# Fitting a nanobody to a strand and helix of a DNA methyltransferase

This site asks a binder to combine two kinds of chemistry: hydrogen bonding to an exposed strand, and packing against helices where nonpolar and polar side chains mix. The target was a methylated-DNA--[protein]-cysteine S-methyltransferase from Alcaligenaceae. All structures and effects here were computed, and none was confirmed by experiment.

Target sequence: MHLDYDFLSSKLGLILLATQHNTLCWLSLGEDKTVLLDELQQQYPRAVLQQNSLLNPIYAQALQQYFADATIPASLPLAPLGTPWQQRIWQELRKIPSGQHLSYSGLAERCGKPKAARAAASACAQNPISLFIPCHRIIAKSGALGGYRWGLDKKQWLLNWEKKDRA

Starting nanobody: EVQLVESGGGLVQPGGSLRLSCAASGRGFSTYIMGWFRQAPGKGRELVASIYPNGMLSYYPDSVEGRFTISRDNAKRMVYLQMNSLRAEDTAVYYCAAGSSGTTREGFYYWGQGTQVTVSS

In silico complex, binder last:
């Protein structure tokens, strides 16, 4: 198994992108390249990781669009690896518009399992493709941020960015 | 069409720092990906940094990892390259460029005349 990866620098720190067969399967955020690559390798223990500056440009273009107006191109091809339940949760996450949010129980209900809020939260925590699968848009009914795989400061930044008046 | 004029090159000792500037004129600056390339004698032009139009996303090849920082000021139509921890192998003519690709020379359409950076003890 071969994964191509590369890094971009952003307001959120480093962005690690990884593709298999030219389709994005991983996007993580952090401050240290070694830590980010170790996390990717732990997710794909048998993968050969190759840095590739020609990584499919549609994903860098999508990131530029997000950092310009908080929107993601419709139908951006993503290939996250996960269980059928995780895939269902991630598909529903992609339907939440920028600037809006759901609770974990609301997400579970949309996935047909209204009593599975903890399982929905676990699937959000395992989201392999940050930003494009917008698990940062799930917050508690109380208004509390809850968790975010890459840190609550980044979650808060994303939520504020998506609510910014763009006049 | 955009015109680009680099400045800030010069002679610096190893371990030193230098800041290059690129002034842009003409239309469309804020829509271009901007980049810095360098060319050592007898070699091709090599991308050393690029920055996307809103300034929030940038790219660096491993050869300058952690040492160079690109930035832009769209209101002033300026692009900057902060170069730290300079080494002899950073000696080159540095070019400012504008285009539509963040990683390839072929995606850059407009070029400045270049500014010489020499790292020598």
């Amino acid at each position: 198994m071969h994964l191509d990866y590369d890094f971009l620098s952003s307001k959120l720190g480093l962005i690690l992108l990884a593709t298999q067969h030219n389709t994005l399967c991983w996007l993580s955020l952090g401050e240290d390249k070694t830590v980010l690559l170790d996390e990717l390798q732990q997710q794909y223990p048998r993968a050969v990781l190759q840095q590739n500056s020609l990584l499919n440009p549609i994903y860098a273009q999508a990131l530029q669009q997000y950092f310009a107006d908080a929107t993601i191109p419709a139908s951006l091809p993503l290939a996250p690896l996960g269980t059928p339940w995780q895939q269902r949760i991630w598909q529903e996450l992609r339907k939440i518009p920028s600037g809006q949010h759901l609770s974990y129980s609301g997400l579970a209900e949309r996935c047909g399992k209204p009593k599975a809020a903890r399982a929905a939260a676990s699937a959000c925590a395992q989201n392999p493709i940050s930003l494009f699968i917008p698990c940062h848009r799930i917050i508690a009914k109380s208004g509390a941020l809850g968790g975010y795989r890459w840190g609550l400061d980044k979650k808060q930044w994303l939520l504020n960015w998506e609510k910014k008046d763009r006049a | 069409e955009v015109q680009l004029v680099e400045s800030g090159g010069g002679l610096v000792q190893p371990g030193g720092s230098l800041r290059l500037s690129c002034a842009a004129s003409g239309r469309g600056f804020s829509t271009y990906i901007m980049g810095w390339f360098r060319q050592a004698p007898g070699k091709g032009r090599e991308l050393v940094a690029s920055i996307y139009p809103n300034g929030m996303l940038s790219y660096y090849p491993d050869s300058v990892e952690g040492r160079f920082t690109i930035s832009r000021d769209n209101a002033k139509r300026m692009v900057y390259l902060q170069m730290n921890s300079l080494r002899a192998e950073d000696t080159a003519v540095y070019y400012c460029a504008a285009g539509s690709s963040g990683t390839t020379r072929e995606g850059f359409y407009y070029w400045g005349q270049g500014t010489q950076v020499t790292v020598s003890s």

Numbering is sequential along each chain, not an antibody scheme. Mutations are always in the nanobody. Each variant was made from and compared with the reference, the best design up to that point.

## The strand edge and CDR3

The first variant, p.Ser58Thr, changed a CDR2 residue that shared a backbone hydrogen bond with target Ser9. The modelled interface deteriorated sharply, leaving no reliable binding pose. Threonine normally suits strands, so the cause was unclear, though its extra methyl may have crowded the site.

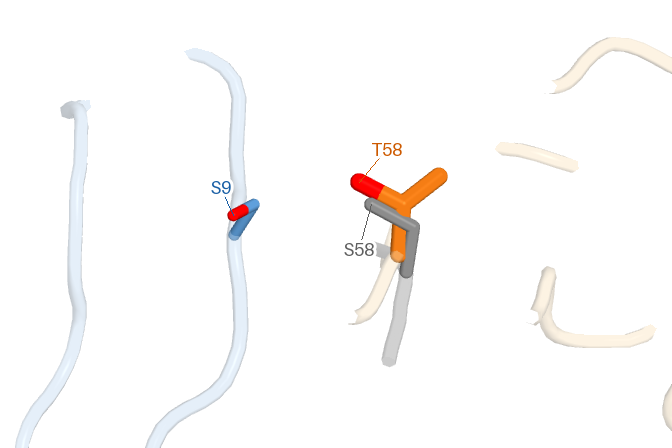
The p.Ser58Thr mutation beside Ser9, with the old side chain in gray, the new one in orange and target residues in blue. Dashes in these pictures mark polar contacts in a single prediction; only those that persist from model to model count as bonds in the text.

In CDR3, p.Gly102Ala replaced a residue with no consistent target contact. The predicted effect was positive, and this variant became the reference. Alanine made no consistent contact either, and binder Glu65 lost its salt bridge to target Lys33. The contacts did not explain the gain, but alanine may have restrained the loop.

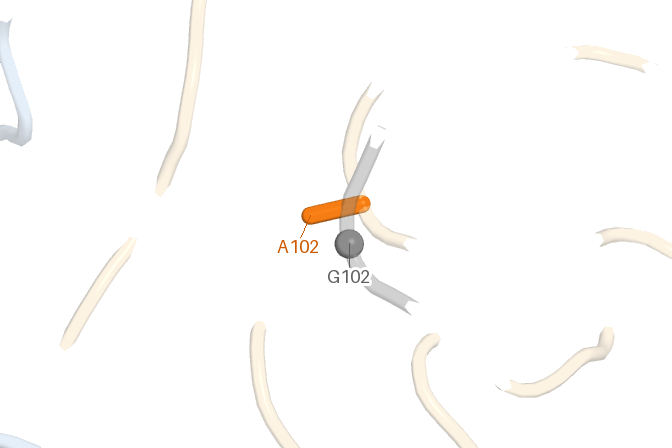
The p.Gly102Ala mutation, with no target residue near enough to draw.

## CDR2 against the helix

The pair p.Tyr52Ser + p.Met56Asn replaced a tyrosine lying against target Ala60 and Gln64 and a methionine touching target Lys11 and Phe67. The predicted effect was strongly negative, with no dependable pose. Two small polar residues probably buried too little nonpolar surface, although neither could be blamed individually.

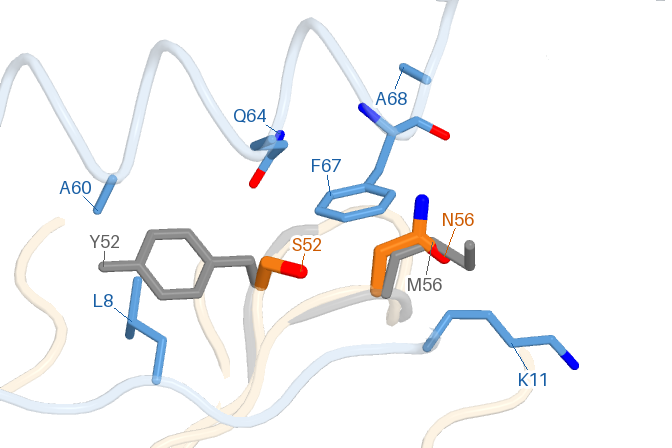
The p.Tyr52Ser + p.Met56Asn variant laid onto the earlier pose, near target Lys11, Ala60, Gln64 and Phe67.

## Along and around the strand

Before p.Thr103Leu, the CDR3 threonine touched target Ser53 and hydrogen-bonded to its backbone. The modelled interface deteriorated. Leucine kept the touch but had no hydroxyl for the bond, which likely accounted for the cost.

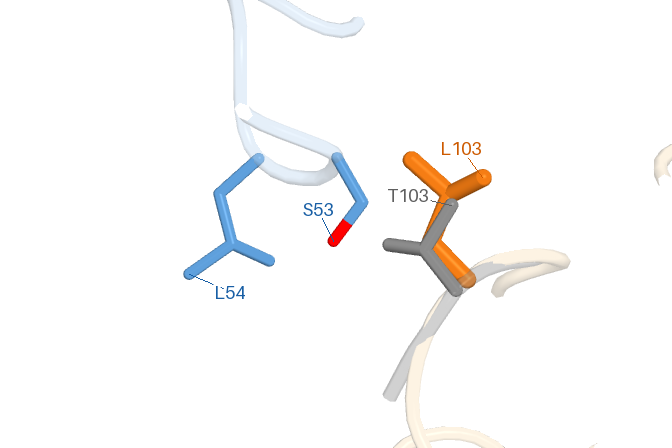
The p.Thr103Leu mutation near target Ser53 and Leu54.

With p.Ser58Phe, an aromatic ring replaced the serine paired with target Ser9. The predicted effect was negative. Yet the backbone bond survived, the ring rested on target Ser9 and Ser10, and binder Met56 gained a backbone bond to target Lys11. These additions did not explain the loss; perhaps the polar edge accommodated bulk poorly.

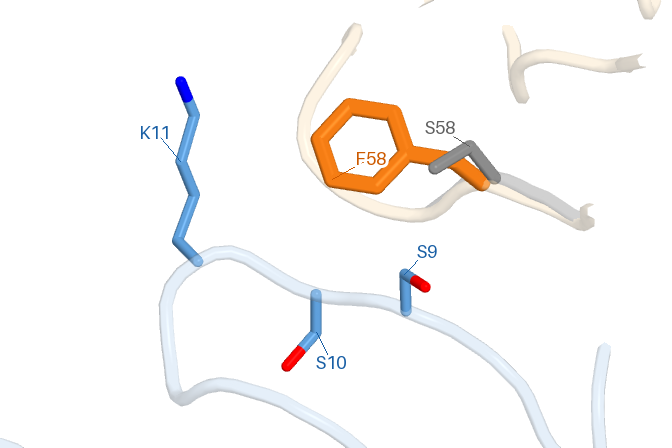
The p.Ser58Phe mutation beside target Ser9, Ser10 and Lys11.

The same serine, backbone-bonded to target Ser9, was changed by p.Ser58Pro. The modelled interface deteriorated severely, and no credible pose emerged. Proline lacks an amide hydrogen and restricts the backbone, either of which could have disrupted strand pairing.

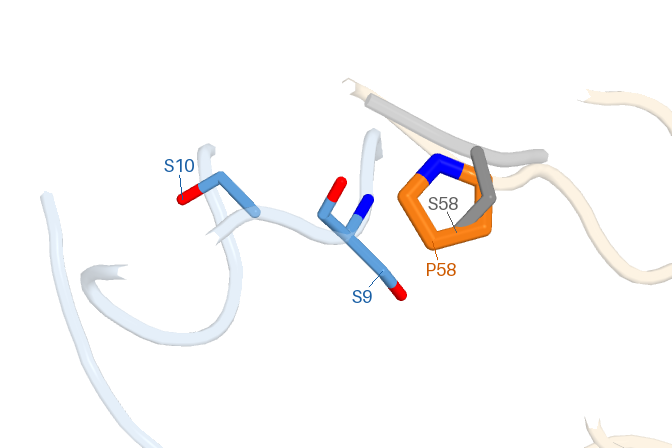
The p.Ser58Pro variant laid onto the earlier pose, beside target Ser9 and Ser10.

Next door, p.Tyr59Arg replaced a ring resting on target Asp6 and Leu8. The predicted effect was neutral, so the reference stayed. Arginine formed a salt bridge with target Asp6 and touched Leu8 and Ser53, while binder Glu65 regained its bridge to target Lys33. Exposed charge pairs must displace water, which may have offset their benefit.

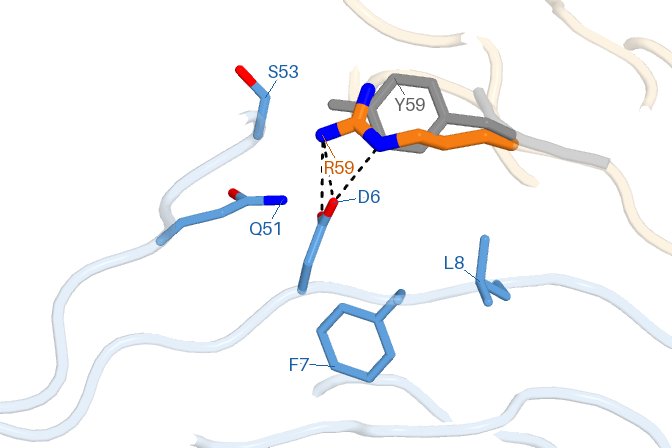
The p.Tyr59Arg mutation near target Asp6, Leu8 and Ser53.

## The nonpolar patch around target Phe67

In p.Met56Ile, the residue replaced had leaned on target Lys11 and Phe67. A large deterioration of the modelled interface followed, with no trustworthy pose. Isoleucine is also hydrophobic, so its shorter reach and branching near the backbone were the likelier problems.

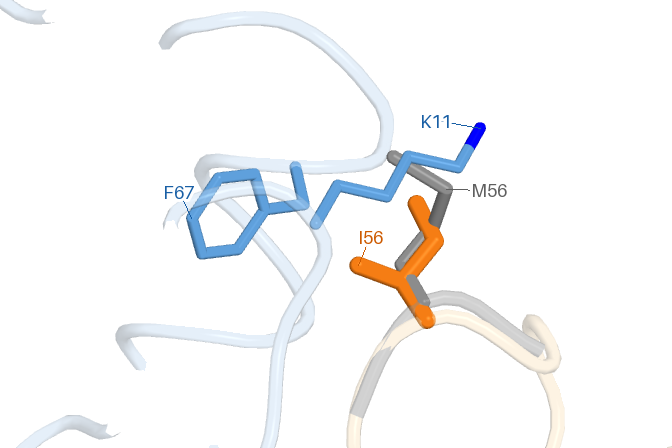
The p.Met56Ile mutation near target Lys11 and Phe67.

The mutation p.Tyr52Ile removed the ring lying on target Ala60 and Gln64. The modelled interface improved, and the mutation was carried forward. Isoleucine met target Phe67, binder Ile33 reached target Gln64, binder Met56 gained a backbone bond to target Lys11, and binder Asp62 touched target Gln51. Binder Tyr60 and Thr103 lost their contacts with target Ser9 and Ser53, respectively. This reshuffling suggested that a more compact hydrophobic residue let the nanobody settle differently against the helix.

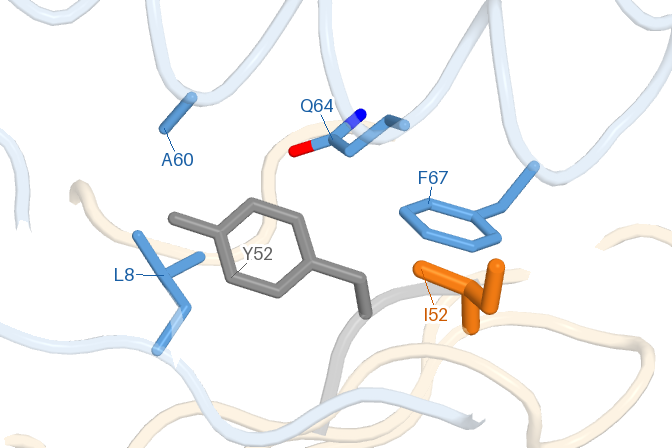
The p.Tyr52Ile mutation near target Ala60, Gln64 and Phe67.

Then p.Leu57Thr altered a residue nestled among target Leu8, Ser10, Leu63, Gln64 and Phe67. The predicted effect was heavily negative, and the pose became uncertain. A shorter, partly polar side chain probably could not fill this space between strand and helix.

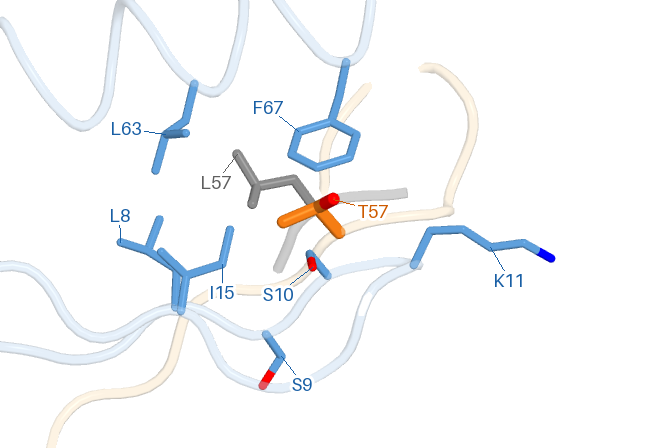
The p.Leu57Thr variant laid onto the earlier pose, among target Leu8, Ser10, Leu63 and Phe67.

## The loops near target Gln64

In p.Ser100Thr + p.Gly107Arg, the serine had made a backbone hydrogen bond to target Gln64, while the glycine had no regular partner. The predicted effect was positive, and both mutations entered the reference. Threonine kept the bond and arginine found no lasting contact. An influence on CDR3 shape was plausible, but the contacts offered no explanation and neither mutation was tried alone.

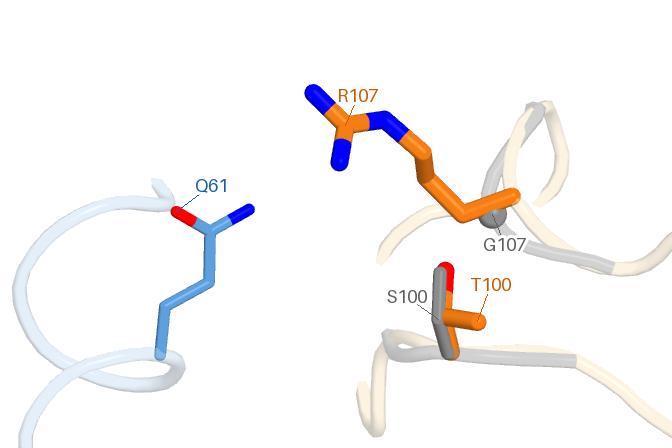
The p.Ser100Thr + p.Gly107Arg mutations, with target Gln61.

The variant p.Ile52Tyr + p.Ala102Gly restored two starting residues. Isoleucine had touched target Phe67, and alanine by now lay against target Gln64 and bonded to it through the backbone. The modelled interface deteriorated greatly, with no convincing pose. This agreed with the earlier gains at both positions, without showing which reversal cost more.

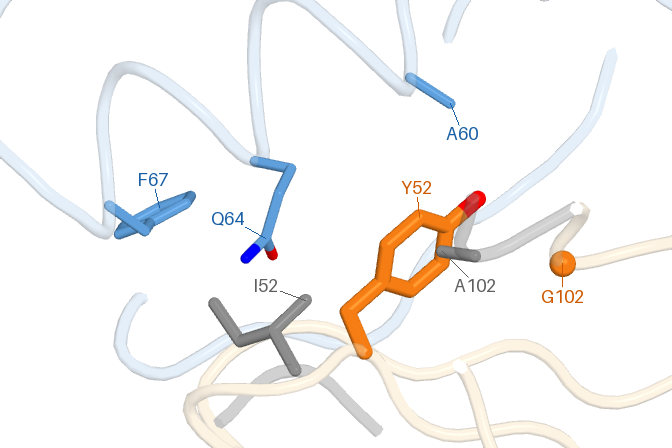
The p.Ile52Tyr + p.Ala102Gly mutations near target Ala60, Gln64 and Phe67.

## The CDR2 turn

Two neighbours changed in p.Met56Leu + p.Leu57Gln. Methionine had been backbone-bonded to target Lys11 and had touched Lys11, Phe67, Trp157 and Trp161; leucine had filled the space by target Leu8, Leu63 and Phe67. The predicted effect was very negative, leaving no reliable pose. Burying a polar amide at 57 or adding a branch at 56 could each have contributed.

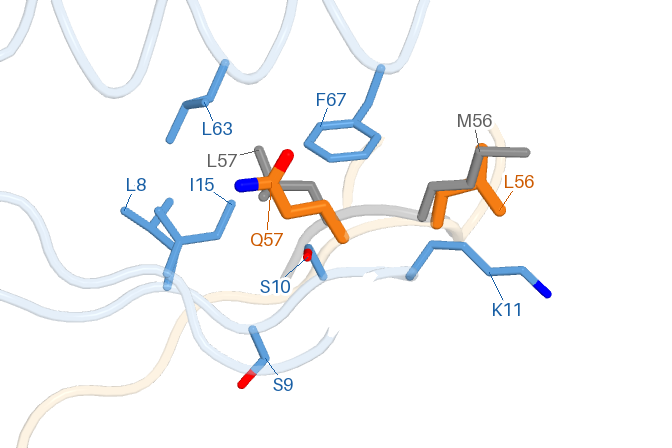
The p.Met56Leu + p.Leu57Gln variant laid onto the earlier pose, near target Leu8, Lys11, Leu63 and Phe67.

With p.Met56Trp, a large ring replaced the methionine spanning target Lys11, Phe67 and both tryptophans. The modelled interface deteriorated. The new residue kept the backbone bond and most contacts, gaining target Leu12 but losing Trp161. A rigid ring probably followed this surface less closely than flexible methionine.

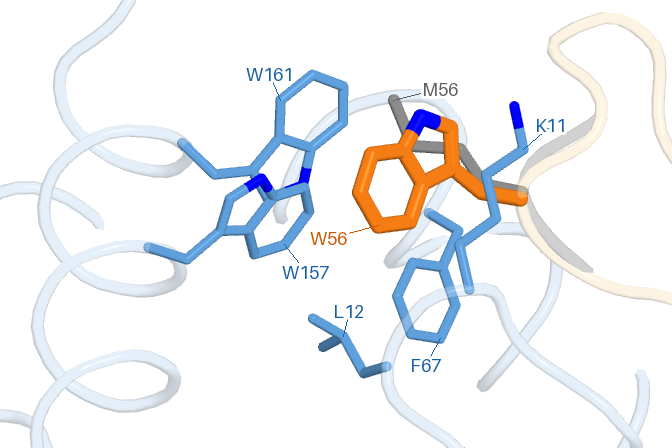
The p.Met56Trp mutation among target Lys11, Leu12, Phe67, Trp157 and Trp161.

The asparagine replaced in p.Asn54Tyr had hydrogen-bonded to the backbone of target Phe67. Here the predicted effect was strongly negative, and no dependable pose was found. Tyrosine was probably too long to reproduce that bond and may have distorted the turn.

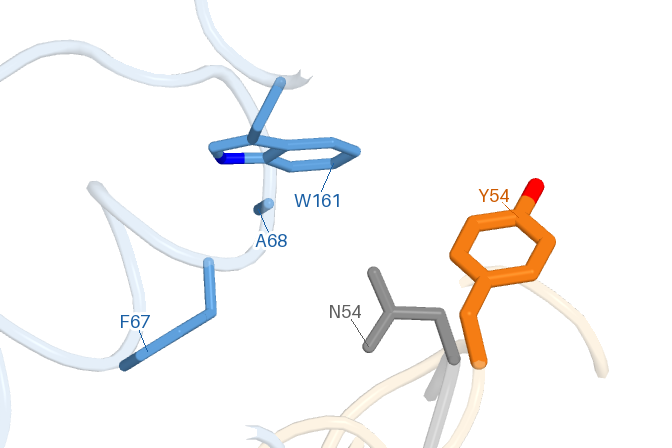
The p.Asn54Tyr mutation near target Phe67, Ala68 and Trp161.

The combination p.Ile33Leu + p.Leu57Pro changed the CDR1 contact with target Gln64 and the leucine wedged between strand and helix. The modelled interface deteriorated drastically, without a credible pose. Proline could have both emptied that space and bent the neighbouring strand, though the CDR1 mutation's share remained unknown.

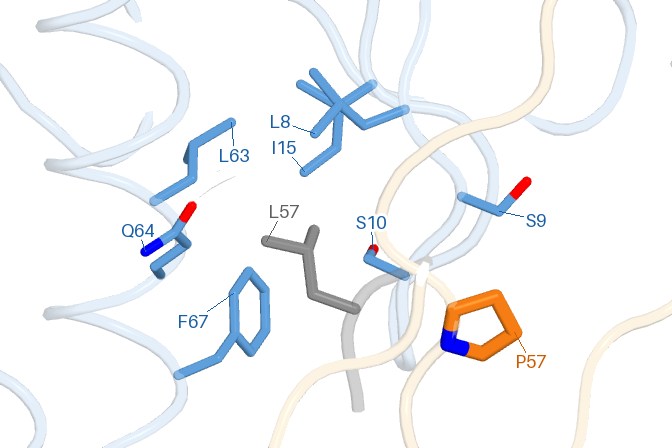
The p.Leu57Pro mutation laid onto the earlier pose, near target Leu8, Leu63, Gln64 and Phe67.

## The strand and its acidic end

In p.Ser58Thr + p.Thr103Lys, serine had paired with the backbone of target Ser9, while threonine only grazed target Ala60. The predicted effect was markedly negative. Binder Thr58 kept the backbone bond, and Lys103 formed a salt bridge with target Asp6 and a hydrogen bond to the Ser53 backbone. These contacts did not explain the loss, but p.Ser58Thr was suspect given its earlier result alone.

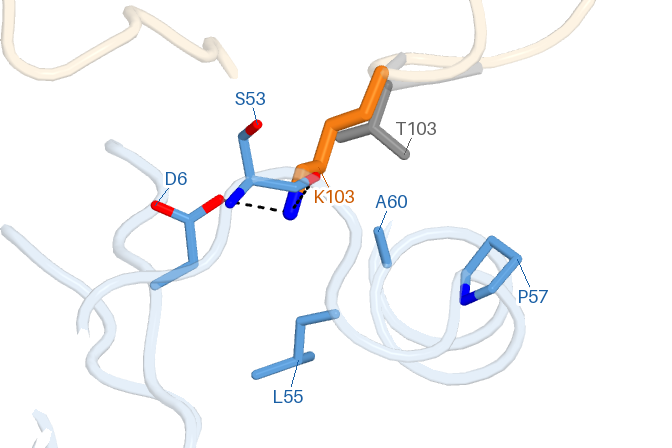
The p.Thr103Lys mutation near target Asp6, Ser53 and Ala60.

## What this target wants

The best design carried p.Tyr52Ile + p.Ser100Thr + p.Gly102Ala + p.Gly107Arg. Its modelled interface was confidently predicted and much improved over the start.

Final nanobody: EVQLVESGGGLVQPGGSLRLSCAASGRGFSTYIMGWFRQAPGKGRELVASIIPNGMLSYYPDSVEGRFTISRDNAKRMVYLQMNSLRAEDTAVYYCAAGTSATTRERFYYWGQGTQVTVSS

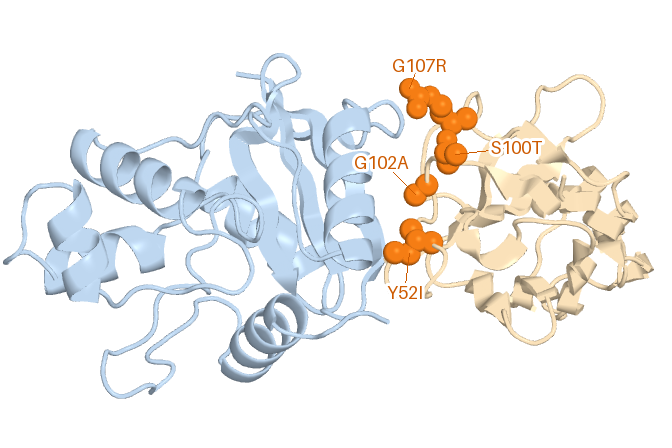
The final complex, with the target in pale blue, the nanobody in pale orange and the changed side chains as orange spheres.

The predictions favored a closely fitted CDR2. Around target Phe67, that meant compact, hydrophobic Ile52, flexible Met56 reaching the target's tryptophans, and Leu57 filling the space between strand and helix. Binder Asn54 supplied a short hydrogen-bonding side chain, and small Ser58 paired its backbone with target Ser9. Position 59 accepted tyrosine or arginine beside target Asp6 and Leu8.

At the margins, binder Ile33, Thr100 and Ala102 gathered around target Gln64, while framework Asp62 and Glu65 offered negative charge to target Lys33. The predictions preferred alanine to glycine at 102, and supported Thr100 and Arg107 only as a pair.

They argued against branched or bulky replacements at 56 and 58, shorter or polar residues at 57, a large ring at 54, and proline in the pairing strand. Added salt bridges were no guarantee of a better modelled interface.